# Fitting a nanobody to a bacterial response regulatory domain

The nanobody covers a helical surface of a bacterial response regulatory domain-containing protein, where a hydrophobic patch with two methionines lies beside glutamates and an arginine.

Target sequence: MARILVIDDDIQICEMLSQMLQKEGFEVAYAENGIKAGRIYRAIFVDLVITDIIMPDKEGLETIVELRRDFPDIKIIAISGGGRVGPEPYLKMAKSMGAMFTFVKPIDRGELVDAIHKALGSEKK

Starting nanobody: DVQLQASGGGSVQAGGSLRLSCVASQNVFANALAGWYRQVPGSQRERVALIYRDITAYAGSVEGRFTISRDNAKNSIYLQMNNLKPEDSAVYYCRALSYYDYWGQGTQVTVSS

Predicted starting complex, target first:
């Protein structure tokens, strides 16, 4: 059973993703920021991270940089929504930083589950 | 030990332009999440523009007016600021985030009506 860590400072998003992914058979933990996420990642086995890269006043992109620095083999899916600019440049940055997949909110459950399975299948051959 | 030196600030009339420079003592921008942030006293620091490799992103309030660029040969990033408005007045800080988190000391931009 794969364990997923959700990083989002919006508890409603964390709860929604947790319920969605638990129905798909995943174990889910969540953290409201990158510091708590790092602690959880060190303390328990986490197979994959889903992180919200929220617009300018949040640390989402910075969290990806810090997690990849500290855990080079970490698997990351980035999601984005909100803010006054469209999310596309930020999602493109996240992908370039090593996020394996990116999504714009609202998230399609089937597409997210497919991305998780692809990421966990070590992919990529 | 790495120093980021921000410069290019100053006073300008609304509608004018300024170009900020941030020079690093070592090559820290090539693989960093680099950018410019700004702060007005009493407010939170806000992200203005980011560059990572060849990808750029901007705050909505500056998109179309500001352009971030990087010159790895000069260990520098720049912020070209056009059509400046009074609300762009702030201290502007450069940053390079990778293994380490480096900040410049800031440069003041003042835009008068």
């Amino acid at each position: 059973m794969a364990r997923i860590l959700v990083i989002d400072d919006d508890i409603q998003i964390c709860e929604m993703l947790s319920q969605m992914l638990q129905k798909e058979g995943f174990e889910v933990a969540y953290a409201e920021n990158g510091i708590k996420a790092g602690r959880i990642y060190r303390a328990i086995f986490v197979d994959l991270v889903i992180t919200d890269i929220i617009m300018p006043d949040k640390e989402g992109l910075e969290t990806i940089v810090e997690l990849r620095r500290d855990f080079p083999d970490i698997k990351i899916i980035a999601i984005s929504g909100g803010g006054r600019v469209g999310p596309e440049p930020y999602l493109k940055m996240a992908k370039s930083m090593g996020a394996m997949f990116t999504f714009v909110k609202p998230i399609d459950r089937g597409e997210l589950v497919d991305a998780i399975h692809k990421a966990l299948g070590s992919e990529k051959k | 030990d790495v120093q980021l030196q921000a410069s290019g600030g100053g006073s300008v009339q609304a509608g004018g332009s300024l170009r900020l420079s941030c020079v690093a003592s070592q090559n820290v921008f090539a693989n960093a999440l680099a950018g410019w942030y700004r702060q007005v006293p009493g407010s939170q620091r806000e992200r203005v523009a980011l560059i990572y490799r060849d990808i750029t992103a901007y705050a909505g309030s500056v998109e179309g007016r500001f352009t971030i660029s990087r010159d790895n040969a000069k260990n520098s990033i720049y912020l070209q600021m056009n059509n400046l408005k009074p609300e762009d007045s702030a201290v502007y800080y450069c940053r390079a985030l990778s293994y380490y988190d480096y900040w410049g000391q800031g440069t003041q931009v003042t835009v008068s009506s």

Residues are numbered sequentially along each chain, not by an antibody scheme. All structures and outcomes here are a prediction model's view of the interface, not laboratory measurements. Every substitution is in the binder.

## Round 1: Y52S

Y52, in CDR2, rests against target M93, S96 and M97. Serine is predicted to weaken binding, so the starting design stays. No reliable pose emerges; the small side chain probably leaves the methionines uncovered.

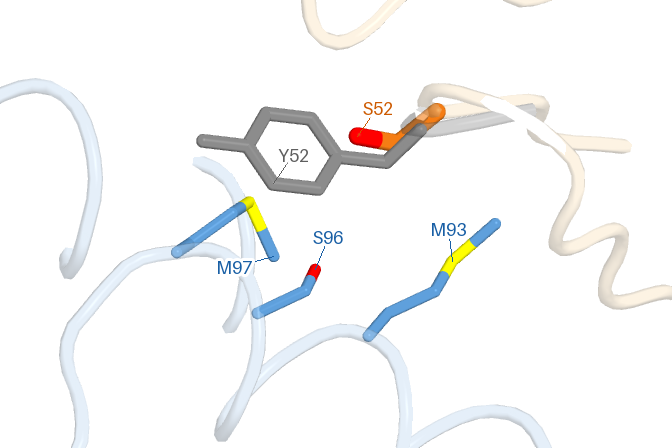
Y52S beside target M93, S96 and M97, with the old side chain gray, the new one orange and target residues blue. Dashes in these pictures mark polar contacts in a single prediction; some don't hold up in repeat predictions, and the text doesn't count them.

## Round 2: R53K and A57D

In CDR2, R53 hydrogen-bonds to the backbone of target S96, and A57 touches target Y90. Predicted binding is much weaker, and the pose is uncertain. Burying aspartate's charge may be costly, though lysine could also be responsible.

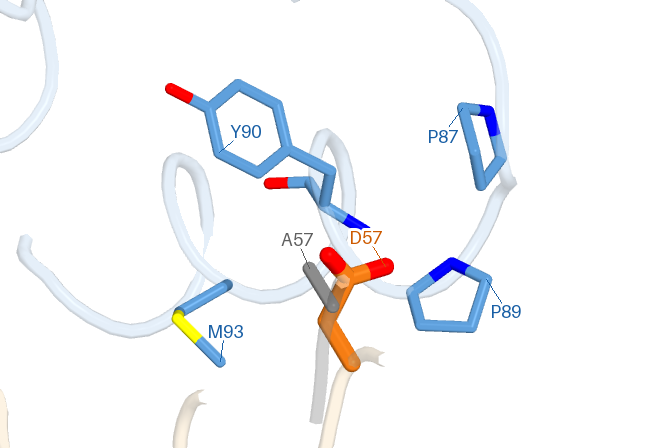
A57D near target P87, P89, Y90 and M93.

## Round 3: Y52S and I55W

Y52 covers the target methionines, while its CDR2 neighbor I55 meets target K92 and M93. The pair ranks far lower, without a dependable pose. Serine is already unfavorable alone, and bulky tryptophan may add crowding.

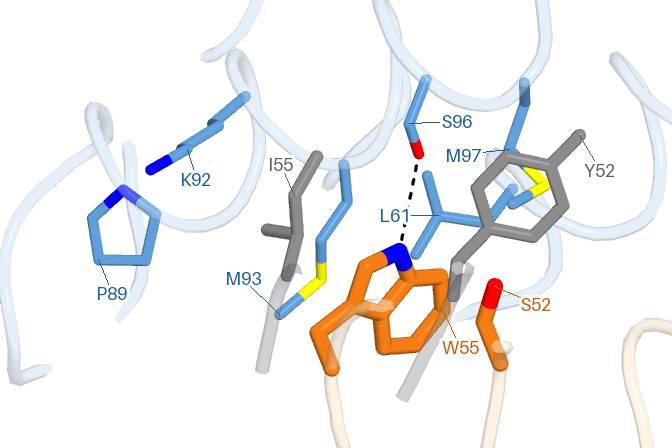
I55W and Y52S near target K92, M93, S96 and M97.

## Round 4: A57M and R95Q

A57 lies against target Y90, and R95, in CDR3, forms a salt bridge with target E62. These substitutions are predicted to weaken binding greatly, leaving the placement unclear. Crowding at 57, the lost charge at 95, or both could explain this.

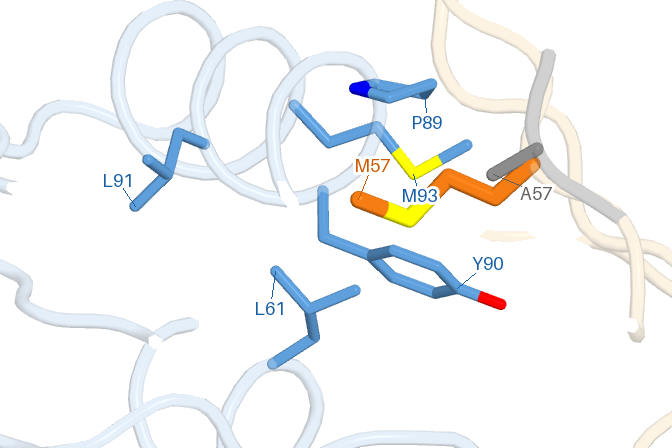
A57M, overlaid on the earlier pose, near target L61, P89, Y90 and M93.

## Round 5: R95N

R95, the partner of target E62, now changes alone. The variant ranks far lower and has no trustworthy pose. Asparagine is short and neutral, which suggests that arginine's reach and charge matter here.

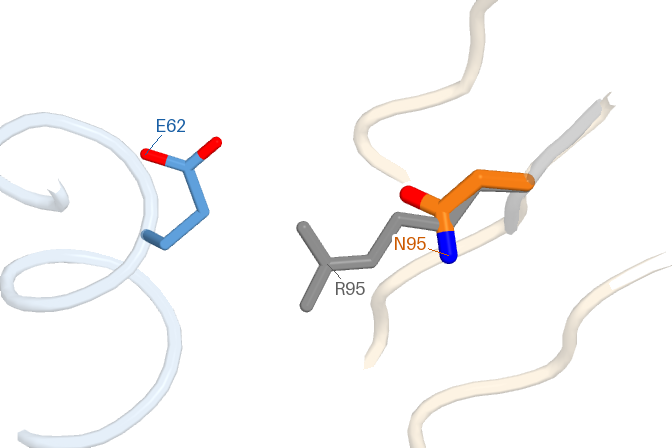
R95N, overlaid on the earlier pose, with target E62.

## Round 6: L97F

L97, in CDR3, contacts target E62 and V65. Phenylalanine is predicted to strengthen binding, making this the best design so far. The ring keeps both contacts and reaches target E66, although binder framework residue Y37 loses its hydrogen bond to E62. A broader side chain may cover this helix better.

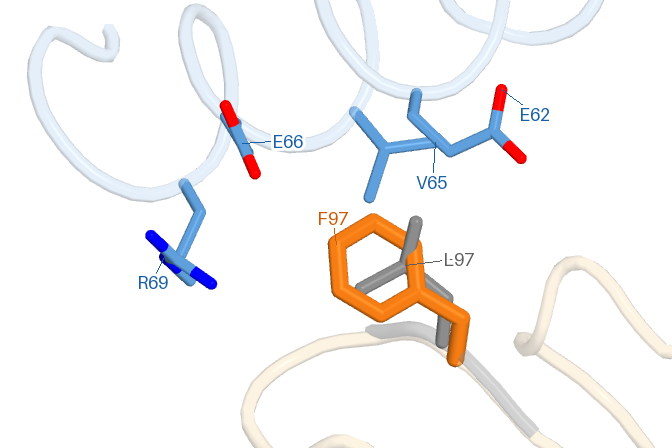
L97F beside target E62, V65, E66 and R69.

## Round 7: L50E

L50, in CDR2, leans on target M93. With glutamate, predicted binding is far weaker and the pose unresolved. A carboxylate probably pays heavily for shedding water beside this nonpolar patch, and target E62 may repel it.

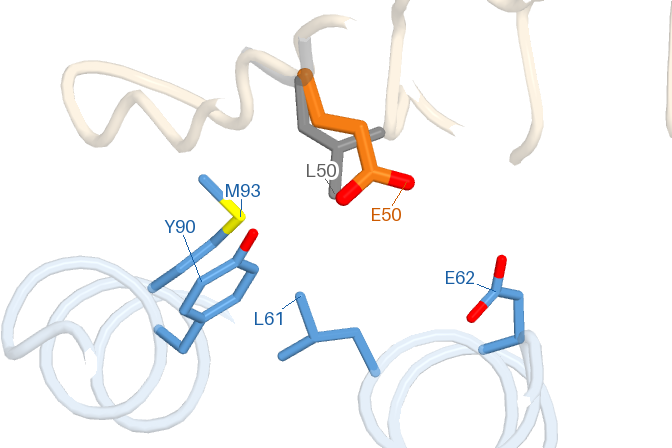
L50E, overlaid on the earlier pose, near target L61, E62, Y90 and M93.

## Round 8: F97H and S98Y

F97 touches target E62, V65 and E66, while S98 only grazes target V65 and R69. The ranking is essentially unchanged, and neither substitution is kept.

H97 retains the E62 contact and hydrogen-bonds to E66. Y98 lies against V65 and R69, bonding to R69 through its backbone, and binder A57 gains target P89. These gains may offset the loss of phenylalanine's packing.

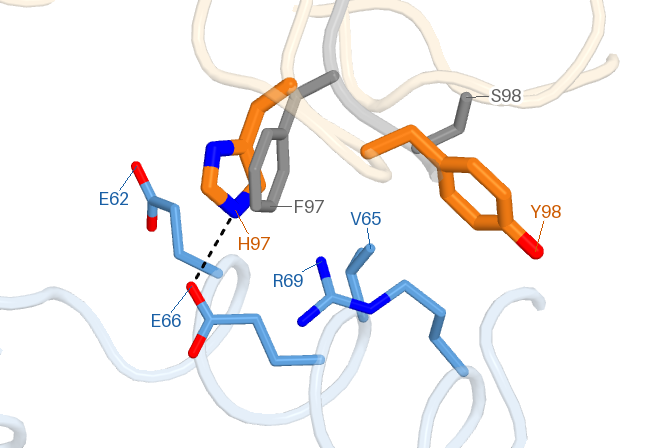
F97H and S98Y with target E62, V65, E66 and R69.

## Round 9: R53Y

In the best design so far, R53 merely brushes target S96. Tyrosine ranks far lower, with no credible pose. So light a contact does not explain so large a loss.

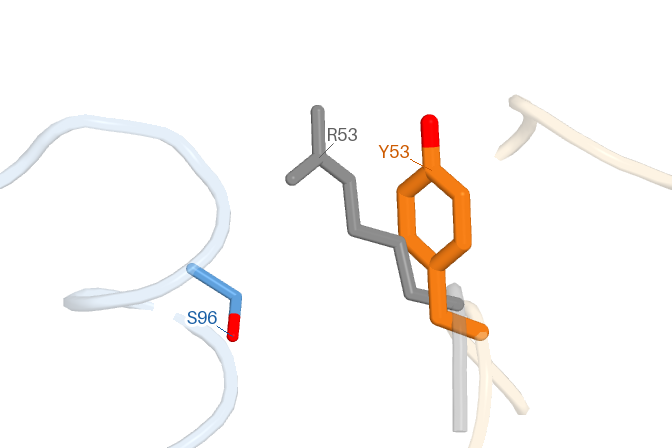
R53Y beside target S96.

## Round 10: Y52H and S98Y

Y52 spans target M93, S96 and M97, and S98 scarcely reaches target V65 and R69. Predicted binding is about the same, so the pair is set aside.

H52 keeps both methionine contacts and hydrogen-bonds to S96, which binder I55 now touches too. Y98 meets V65 and makes a backbone hydrogen bond to R69. Histidine's ring seems to preserve packing that serine cannot.

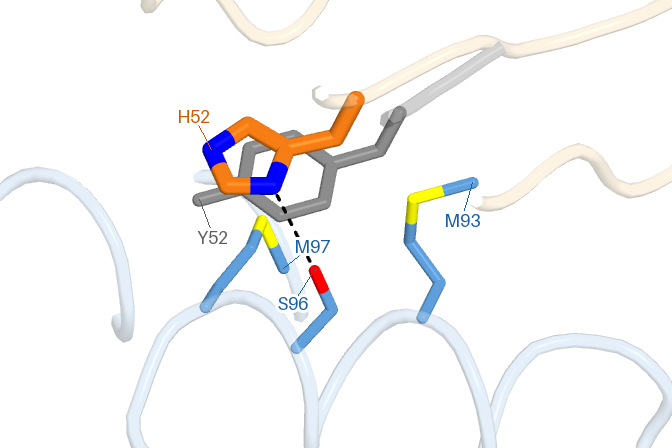
Y52H with target M93, S96 and M97.

## Round 11: S98R and Y99W

In CDR3, S98 skims target V65 and R69, and Y99 rests on R69. The variant ranks about level and is not retained. R98 hydrogen-bonds to R69 through its backbone, while W99 takes over tyrosine's contact. Repulsion between the arginines might cancel any gain.

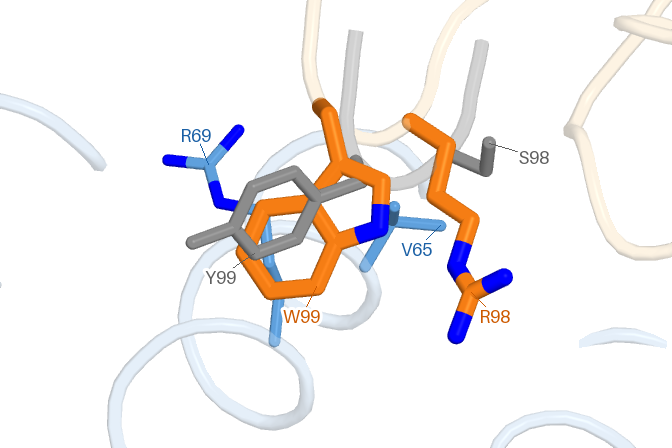
S98R and Y99W near target V65 and R69.

## Round 12: L50V and F97Y

L50 contacts target M93, and F97 covers target E62, V65 and E66. Together the substitutions are predicted to weaken binding sharply, and no clear pose results. Valine may be too short, or tyrosine's hydroxyl poorly accommodated; the effects cannot be separated.

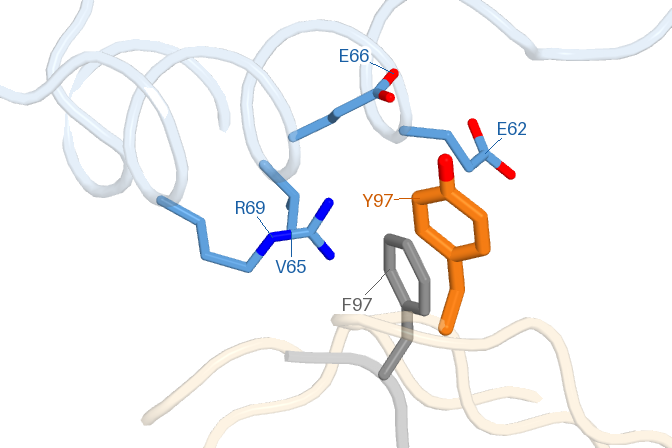
F97Y beside target E62, V65, E66 and R69.

## Round 13: L50I and S98G

L50 sits against target M93, while S98 has only marginal contact with target V65 and R69. Predicted binding is stronger, and both substitutions join L97F in the best design so far.

I50 touches target Y90 as well as M93, and the G98 backbone hydrogen-bonds to R69. Isoleucine's branching may fit the patch better, and glycine may let the loop adjust. That backbone bond also appears in rounds 8, 10 and 11 without a net gain, so it is an incomplete explanation.

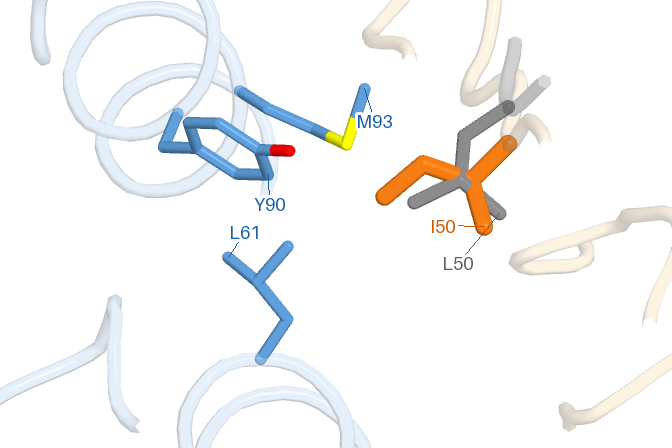
L50I near target L61, Y90 and M93.

## Round 14: L33F and Y52M

L33, in CDR1, nestles against target L61, E62 and M97, and Y52 covers target M93, S96 and M97. The combination ranks far lower and cannot be placed reliably. Phenylalanine may overfill the space, or methionine may substitute poorly for a flat ring.

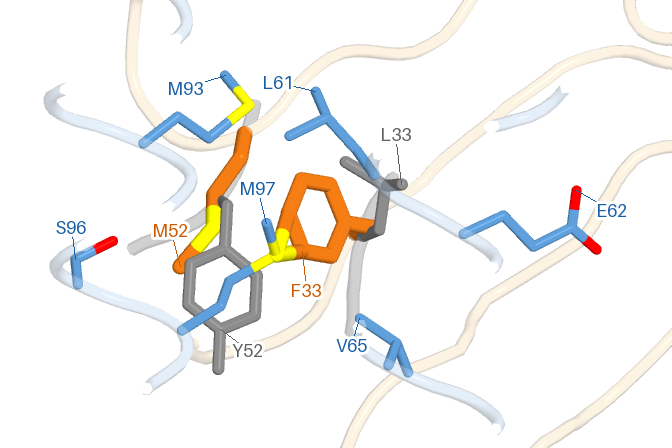
L33F and Y52M with target L61, E62, V65, M93, S96 and M97.

## Round 15: A30E and Y99N

A30, in CDR1, has no consistent target contact. Y99 lies against target R69 and bonds to it through the backbone. The pair is predicted to strengthen binding and is carried forward.

E30 also lacks a steady partner, while N99 keeps the backbone bond but loses the packing. The contacts do not explain the gain, and neither substitution can be credited alone.

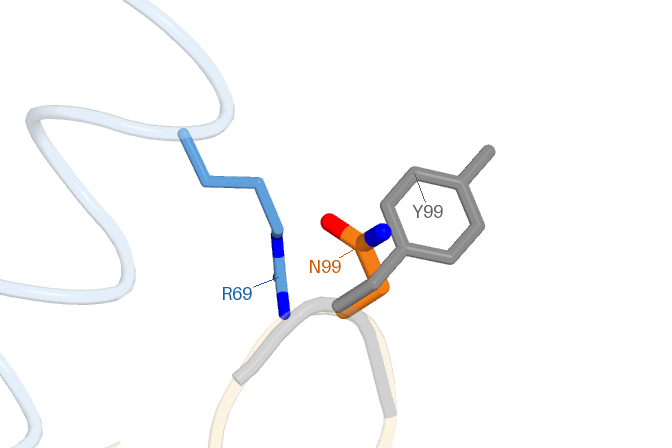
Y99N beside target R69.

## Round 16: I50L and F97L

I50 touches target Y90 and M93, and F97 now touches target E62 and V65. With both starting leucines restored, predicted binding is weaker, so I50 and F97 remain.

L50 loses Y90, and binder N99 loses its bond to target R69. Binder D101 comes near the like-charged target E66. These changes may outweigh the new contacts of L97 with E66 and binder L33 with V65. Simply touching E66 therefore seems unlikely to explain round 6.

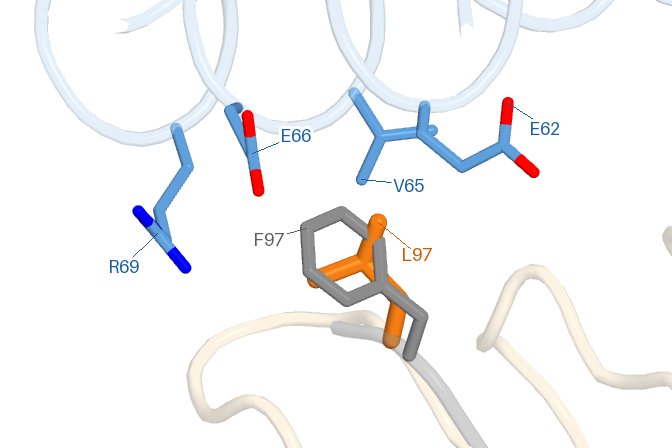
F97L with target E62, V65, E66 and R69.

## The final design and what the target favors

The best design overall comes from round 15 and carries A30E, L50I, L97F, S98G and Y99N. It ranks far higher than the start, with a moderately confident predicted interface.

Final nanobody: DVQLQASGGGSVQAGGSLRLSCVASQNVFENALAGWYRQVPGSQRERVAIIYRDITAYAGSVEGRFTISRDNAKNSIYLQMNNLKPEDSAVYYCRAFGNYDYWGQGTQVTVSS

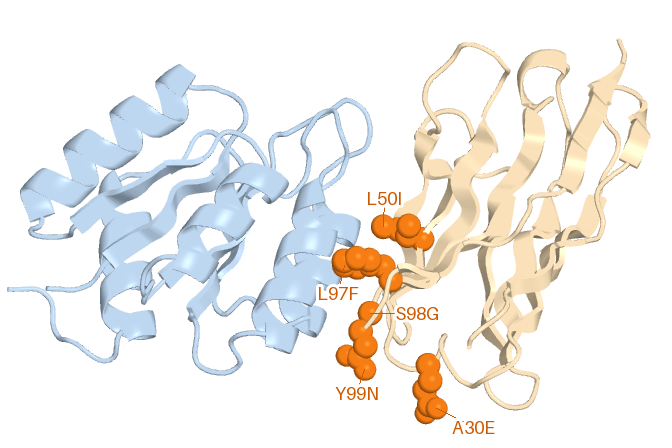
The final complex, with the target pale blue, the binder pale orange and substituted side chains as orange spheres.

The predictions favor close hydrophobic coverage of target L61, Y90, M93 and M97. The binder supplies leucine at 33, isoleucine at 50 and 55, alanine at 57, and a ring at 52, either tyrosine or possibly histidine. Target E62 takes positive partners, binder R95 and framework R47, although R47 is never varied. Phenylalanine at binder position 97 suits the surface around target V65. Target R69 is held by the backbone of binder residues 98 and 99, where large side chains appear unnecessary. Binder R53, by the backbone of target S96, is best retained.

The predictions disfavor glutamate at binder position 50, serine at 52, tyrosine at 53 and a neutral amide at 95. Extra bulk at 33, 55 or 57, or a charge at 57, also looks risky, though that evidence comes only from paired substitutions.